Mutating a minibinder against a SWIB domain-containing protein

The target was a SWIB domain-containing protein from Verrucomicrobiota.

Target sequence: MGEESSQTKTKRQPSAAFSKPVQPDEKLAAIIGHEPLPRTEITRKLWEYIRSHNLQDPAQKTFIKADDKLKEVFDGRDRVNMFEMTKLVFNHVSK

Starting binder sequence: SNKMKELKLMRRGIRLMLKVAEWLIKETGGDKDLIKFKRKAEKLKKKIEKAIKKGEEVSDELFEEFIALYVDKGMPVMDASDDFEAAQ

Structure prediction before any mutation:
């Protein structure tokens, strides 16, 4: 495709970037499904999964304890804080 | 204690969220949704800082307010934190 950027100083547009669907890989899709989704929807589905499977650490609710599926998304880690989780999760989507 | 560690983690997270949001607002020329997000995040940061000063544990209500903010635009904002740091 020969469409070059027509704007060499195009700013990131958070509203548009947040609404643009991204494709989960197979590991993330095992949790939230295979449909391309905006980052906000991925976050919502992920949080629904965490709550429904009681994956919050009861002693520190800001930490997530991985089940077998989530451990694959966490690159083998069993426990991460919610901010680390953000980076791990979004490494599992296509650009 | 674990309760204080949680609040301090939330404080660190919301401080970073605010820095990235301020940068994104400049980069987008004043995106109105980001300005609304920043306003909500500032109010929430004040609640977190107040709870820390009082030695309080994170309440379910405060935690849920934080999660709501995080799911809304907080996670996408934090996803941009690497770009923010590279631009400094």
């Amino acid at each position: 495709m020969g469409e070059e950027s027509s704007q060499t100083k195009t700013k990131r547009q958070p509203s548009a970037a947040f609404s643009k669907p991204v494709q989960p890989d197979e590991k993330l899709a095992a949790i939230i499904g295979h449909e391309p989704l905006p980052r906000t929807e991925i976050t919502r589905k992920l949080w629904e999964y965490i709550r429904s499977h009681n994956l919050q650490d009861p002693a520190q609710k800001t930490f997530i304890k991985a089940d077998d599926k989530l451990k694959e998304v966490f690159d083998g880690r069993d426990r991460v804080n919610m901010f680390e989780m953000t980076k791990l999760v979004f490494n599992h989507v296509s650009k | 204690s674990n309760k204080m560690k949680e609040l301090k983690l939330m404080r660190r997270g919301i401080r970073l969220m605010l820095k990235v949001a301020e940068w994104l607002i400049k980069e987008t020329g004043g995106d109105k949704d980001l300005i609304k997000f920043k306003r909500k995040a500032e109010k929430l940061k004040k609640k977190i800082e107040k709870a820390i000063k009082k030695g309080e544990e994170v309440s379910d209500e405060l935690f849920e307010e934080f999660i709501a903010l995080y799911v809304d635009k907080g996670m996408p904002v934090m996803d941009a934190s690497d770009d923010f740091e590279a631009a400094q």

All structures and effects on binding described here were computed, not measured.

The first variant made E27K, Y70H and D83E in the starting binder. Y70, on helix 3, lay against the target's M82 and F83 and hydrogen-bonded to T86 and the M82 backbone. E27 only grazed the target, and D83 had no steady partner. Compared with the start, the mutations produced equivalent predicted binding. H70 lost the hydrogen bonds but touched the target's W47, M82 and F83, suggesting that packing mattered more here. The start remained the incumbent, the best design so far.

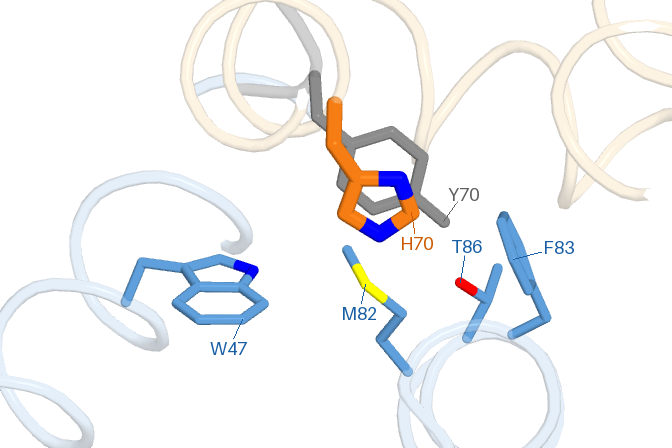
Y70H beside target W47, M82, F83 and T86, with the old side chain gray, the new one orange and target residues blue. Dashes in these pictures mark polar contacts in a single prediction; the text counts only contacts that most of the models share.

M75H replaced a methionine on binder helix 4 that rested on the target's T43, T86 and F90. Per the model, it probably lowered affinity. Histidine kept those neighbors and hydrogen-bonded to T43, but contacts nearby with the target's F18, F90 and K87 lapsed. A rigid, polar ring likely suited this site less than a flexible, nonpolar chain.

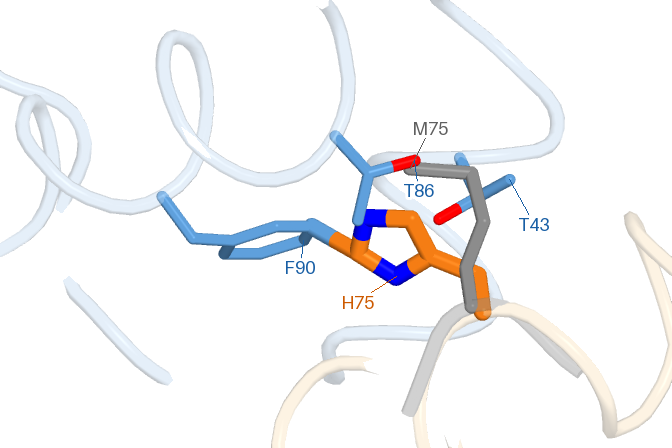
M75H with target T43, T86 and F90.

A80F changed a helix 4 alanine that had no steady target contact. Predicted binding was up against the incumbent. The phenyl ring reached the target's R12, P14, A17, F18 and R39, probably burying nonpolar surface that alanine was too short to cover. This variant became the incumbent.

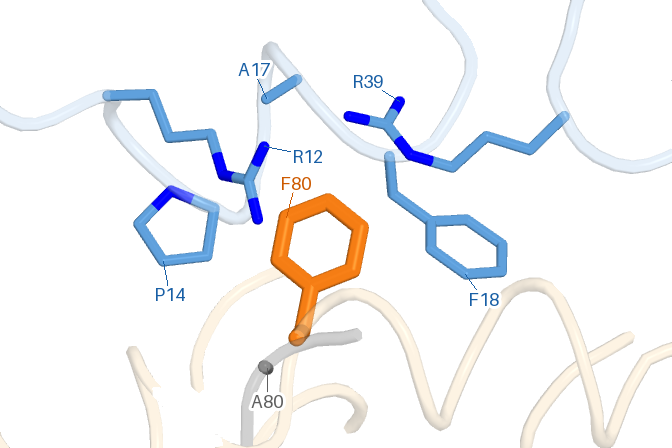
A80F with target R12, P14, A17, F18 and R39.

V71M lengthened a helix 3 side chain that leaned on the target's W47. It appeared to have no effect on modelled binding. Methionine also met W47 and found no further partner, so the extra length seemed to add little. V71 stayed.

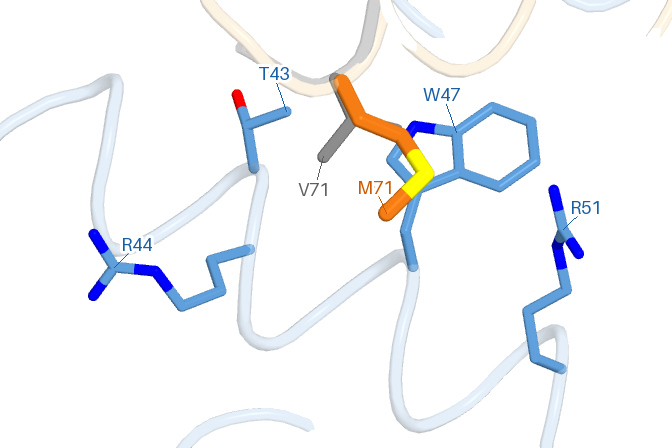
V71M with target T43, R44, W47 and R51.

M75F altered the methionine that, in this incumbent, nestled among the target's T43, L46, M85, T86, V89 and F90. Predicted affinity after the mutation was greatly reduced. Phenylalanine kept most of these neighbors but missed M85, and binder P76 lost its contact with T43. Since this ring is nonpolar, shape was the likelier problem: methionine can bend to fit a pocket.

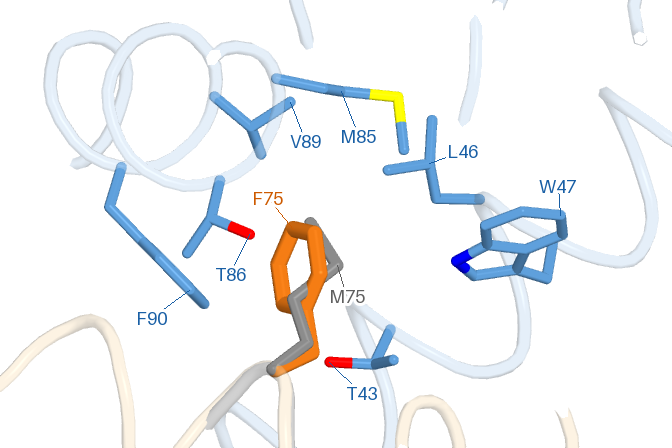
M75F with target T43, L46, W47, M85, T86, V89 and F90.

E64D shortened a helix 3 glutamate that formed a salt bridge with the target's R51. The variant was predicted to keep its affinity, and the incumbent stood. Aspartate made no steady contact, so the bridge was apparently dispensable, as ion pairs exposed to water often are.

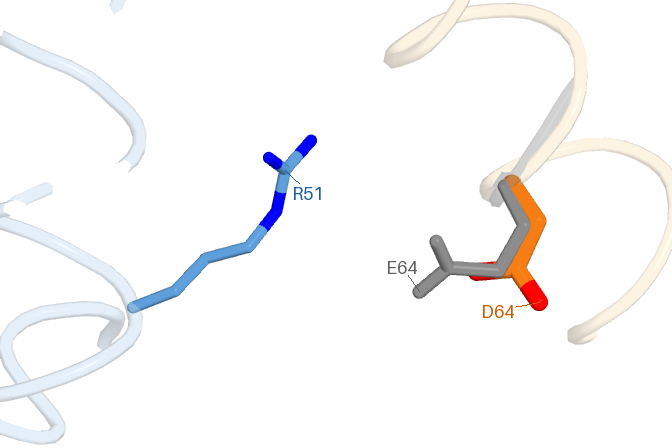
E64D with target R51.

M10S, D79T and F80Y came together. Binder M10 touched the target's T62, and F80 covered the patch around P14 and F18. D79 touched the target's F90, formed salt bridges with R39 and K95, and hydrogen-bonded to R12 through a backbone contact. Compared with the incumbent, the set produced far looser predicted binding. S10 only brushed T62, and neutral T79 could not form salt bridges. Y80 gained a hydrogen bond to the F18 backbone but left R12 and P14. Any of these losses could have contributed.

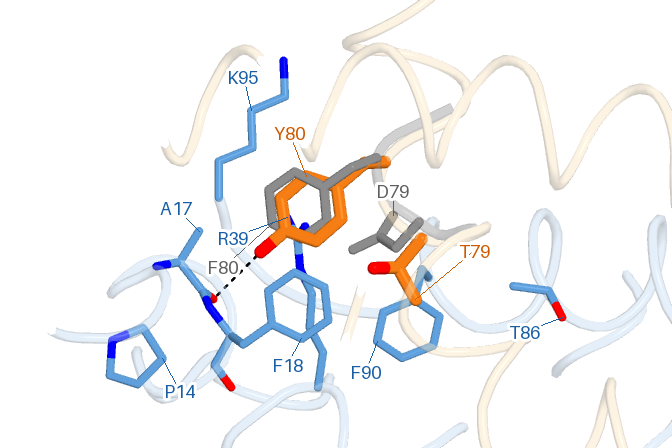
F80Y and D79T with target P14, A17, F18, R39, F90 and K95.

The next variant combined M10R, F66G and D83E. Binder M10 lay on the target's T62, F66 pressed against M82 and F83, and D83 paired with R12 in this model. The combination probably lowered affinity a great deal, according to the prediction. R10 moved to the target's F83, G66 and E83 had no steady contacts, and helix 1 lost its hold on Q60 and the K61 backbone. Glycine removes a hydrophobic side chain and tends to destabilize helices, making F66G a plausible but unisolated cause.

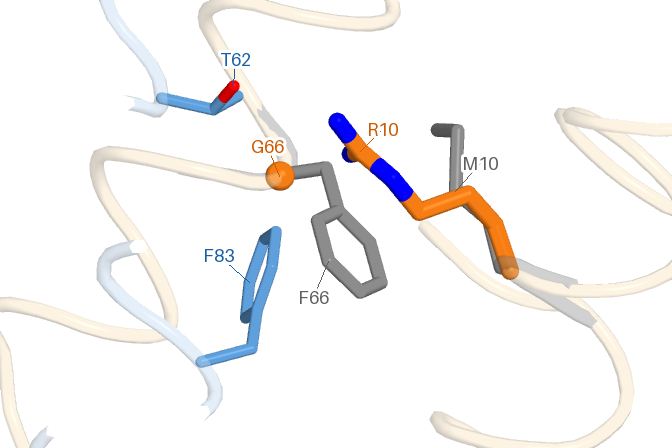
M10R and F66G with target T62 and F83, the old binder laid onto the new pose.

L24K put a charge on helix 1, where leucine touched the target's F18. Modelled binding was flat, and the mutation was not kept. Lysine had no steady partner, while binder D31 and D33 gained hydrogen bonds to the target's A17 and S15, respectively. Either the leucine contact was minor or these bonds offset its loss.

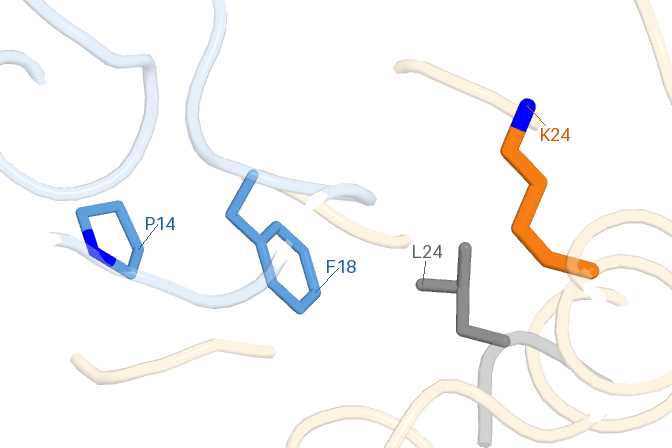
L24K with target P14 and F18.

E6R, L24A and D79E were tried together. Binder E6 lay along the target's Q60–T62 loop, hydrogen-bonding to the K61 and T62 backbone. L24 touched the target's F18, and D79 bridged R39 and K95. The set appeared to impair predicted binding severely. R6 merely touched T62, A24 shifted to P14, and E79 kept the R39 bridge but lost K95 and R12. Arginine's side chain cannot accept hydrogen bonds from backbone amides as glutamate's can, which may explain part of the drop.

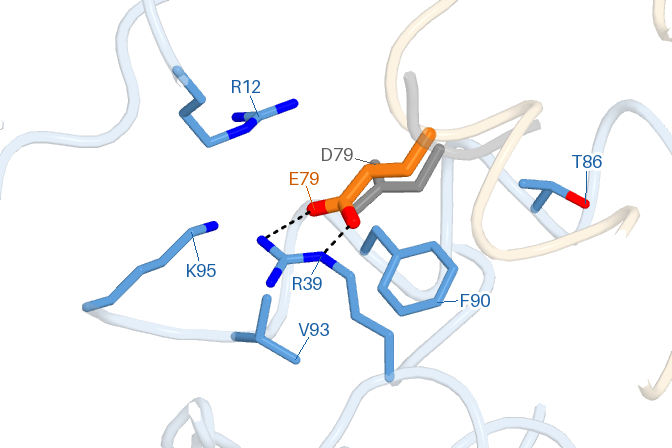
D79E with target R12, R39, F90 and K95.

Y70F, V71I and P76A followed. Binder Y70 contacted the target's M82, F83 and T86, V71 touched W47, and P76 sat against F18, R39, T40 and T43. Predicted affinity after these mutations was improved. F70 gave up tyrosine's hydrogen bonds and added contact with W47, I71 stayed on W47, and A76 kept all but T43. Better nonpolar packing may have helped, as may alanine's preference for helices, but no mutation was tested alone. All three entered the new incumbent alongside A80F.

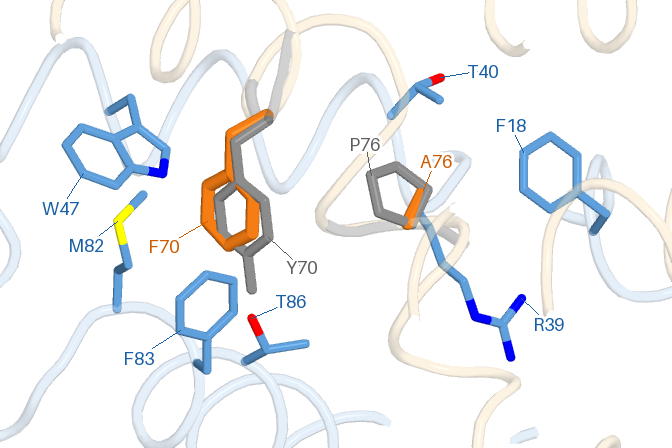
P76A and Y70F with target F18, R39, T40, W47, M82, F83 and T86.

Another variant carried E6Y, L9A and D83F. Binder E6 was hydrogen-bonded to the target's K61 and T62, L9 rested on N81 and F83, and D83 had no steady contact. The variant was predicted to lose much of its affinity. Y6 touched Q60 and T62 without hydrogen bonds, A9 hardly reached the target's F83, and the new phenylalanine found no partner. Binder N2 and M10 also lost contact, suggesting that helix 1 had loosened.

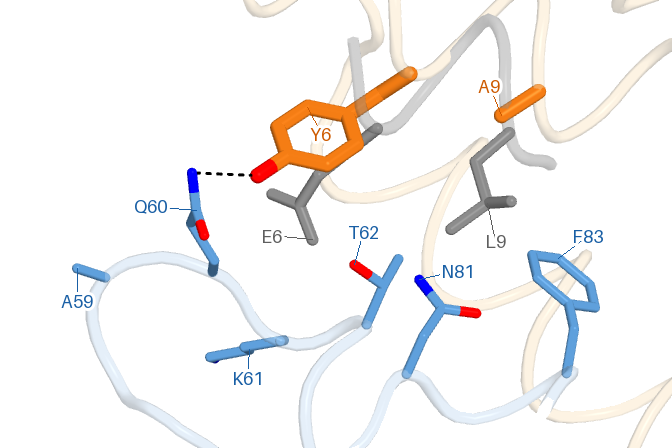
E6Y and L9A with target Q60, K61, T62, N81 and F83.

M75Y returned to the methionine lodged in the pocket lined by the target's L46, M85, V89 and F90. Compared with the incumbent, it produced far looser binding in the model. Tyrosine hydrogen-bonded to the target's W47 and the M82 backbone but abandoned L46, V89 and F90. As with histidine and phenylalanine, a stiff ring apparently fitted poorly, and new hydrogen bonds did not compensate.

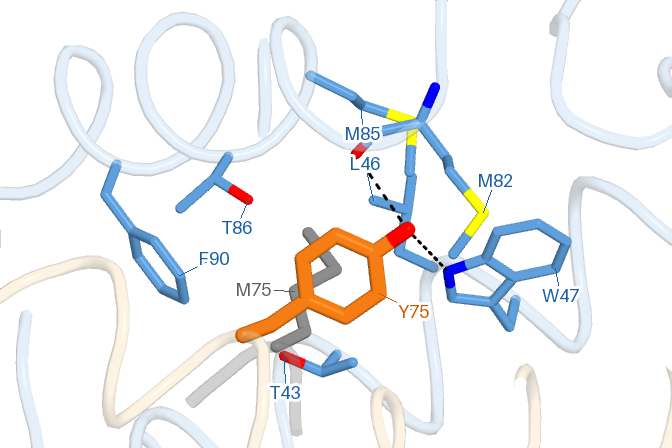
M75Y with target T43, L46, W47, M82, M85, T86 and F90.

K32P changed a helix 2 lysine with no steady target contact. Per the model, it probably did not alter affinity, and it was not adopted. Proline made no contact either, and its location near the start of the helix may explain why it was tolerated.

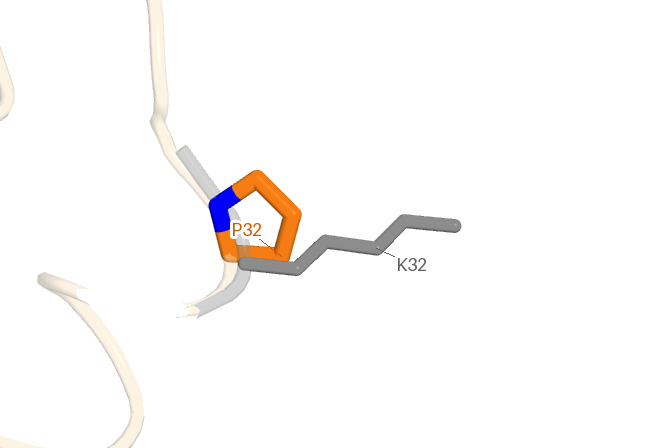
K32P, with no target residue close enough to be drawn.

N2F replaced an asparagine at the tip of helix 1 that touched the target's Q60. Predicted binding was flat against the incumbent, so N2 stayed. Phenylalanine likewise touched only Q60, a polar residue that presumably offered the ring little to bury.

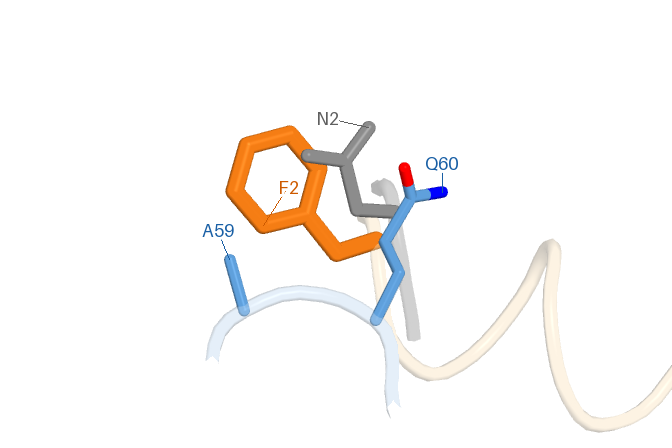
N2F with target A59 and Q60.

I52V, F66L and D83E were combined. Of the original binder residues, only F66 had steady contacts, with the target's M82 and F83. The set appeared to impair modelled binding. L66 kept M82 but lost F83, while the other two remained without partners. Together with the glycine variant, this hinted that position 66 needs its ring, although I52V could also have affected the binder's own packing.

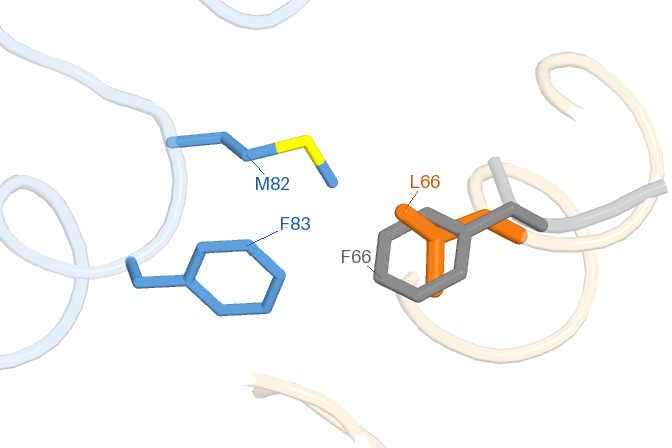
F66L with target M82 and F83.

K3F, E6K and F80M came next. Binder K3 had no steady partner, E6 hydrogen-bonded to the target's K61 and T62, and F80 covered P14, A17, F18 and R39. Predicted affinity after the mutations was reduced. F3 made no contact, K6 touched T62 without hydrogen bonds, and M80 no longer reached P14. Losses at both sites echoed earlier variants, but their shares could not be separated.

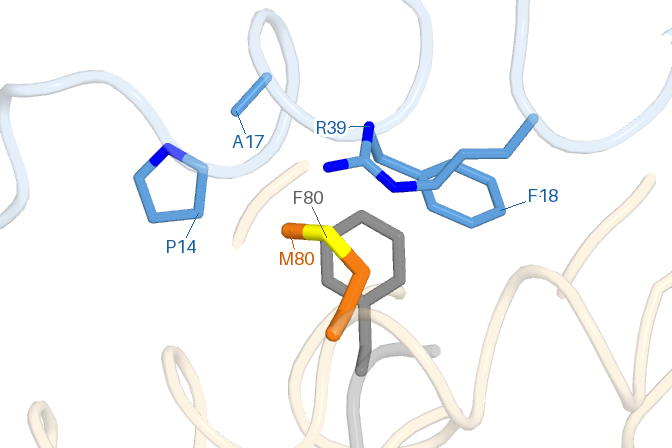
F80M with target P14, A17, F18 and R39.

F70H, K73F and F80H formed another variant. Binder F70 sat against the target's W47, M82 and F83, K73 skimmed T40, and F80 covered the P14–F18 patch. The variant lost a great deal of predicted affinity. H70 slipped off W47, and neither F73 nor H80 held a steady contact. Histidine at 70 had been tolerated in the first variant, so the vacated patch at 80 seemed the likelier cause, though this was not isolated.

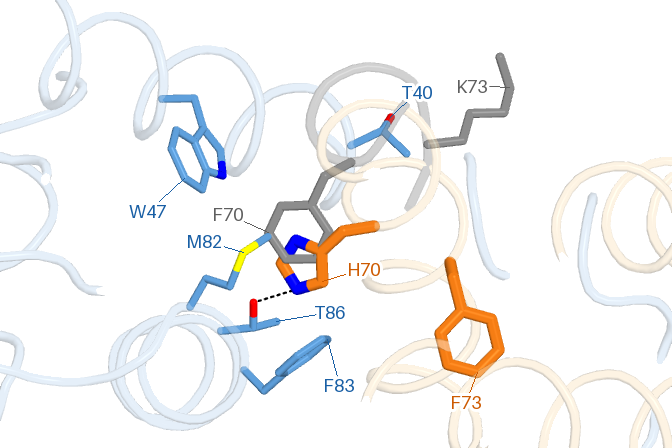
F70H and K73F with target T40, W47, M82, F83 and T86.

The best design overall carried Y70F, V71I, P76A and A80F. It was predicted to bind far better than the start, with a confidently modelled interface.

Final binder sequence: SNKMKELKLMRRGIRLMLKVAEWLIKETGGDKDLIKFKRKAEKLKKKIEKAIKKGEEVSDELFEEFIALFIDKGMAVMDFSDDFEAAQ

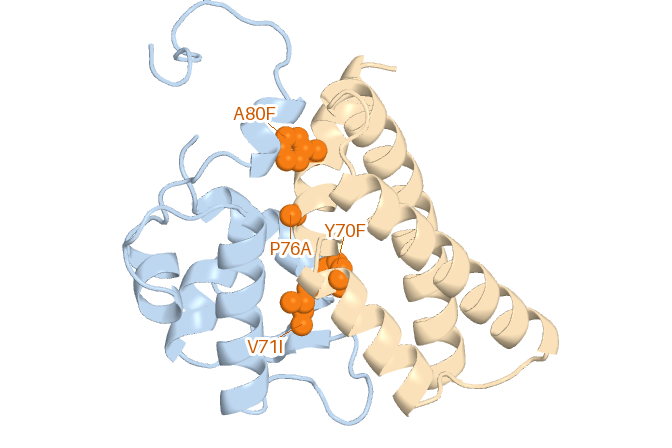
The final complex, with the target pale blue, the binder pale orange and side chains that differ from the start as orange spheres.

The predictions favored well-fitted nonpolar side chains on binder helices 3 and 4. The clearest preferences, from single mutations, were flexible methionine at 75, in the pocket lined by the target's L46, M85, V89 and F90, and phenylalanine at 80, over P14, A17, F18 and R39. Combined mutations also favored phenylalanines at 66 and 70 against the target's M82 and F83, isoleucine at 71 on W47, and alanine at 76. With the same caveat, they favored glutamate at 6 for the target's K61–T62 backbone, L9 and M10 beside it, and aspartate at 79 facing R39.

Binder positions 2, 24, 32 and 64 tolerated the substitutions tried. The predictions argued against rings at 75 and, less directly, against shrinking 66, replacing E6 or F80, and trading nonpolar packing for an extra hydrogen bond.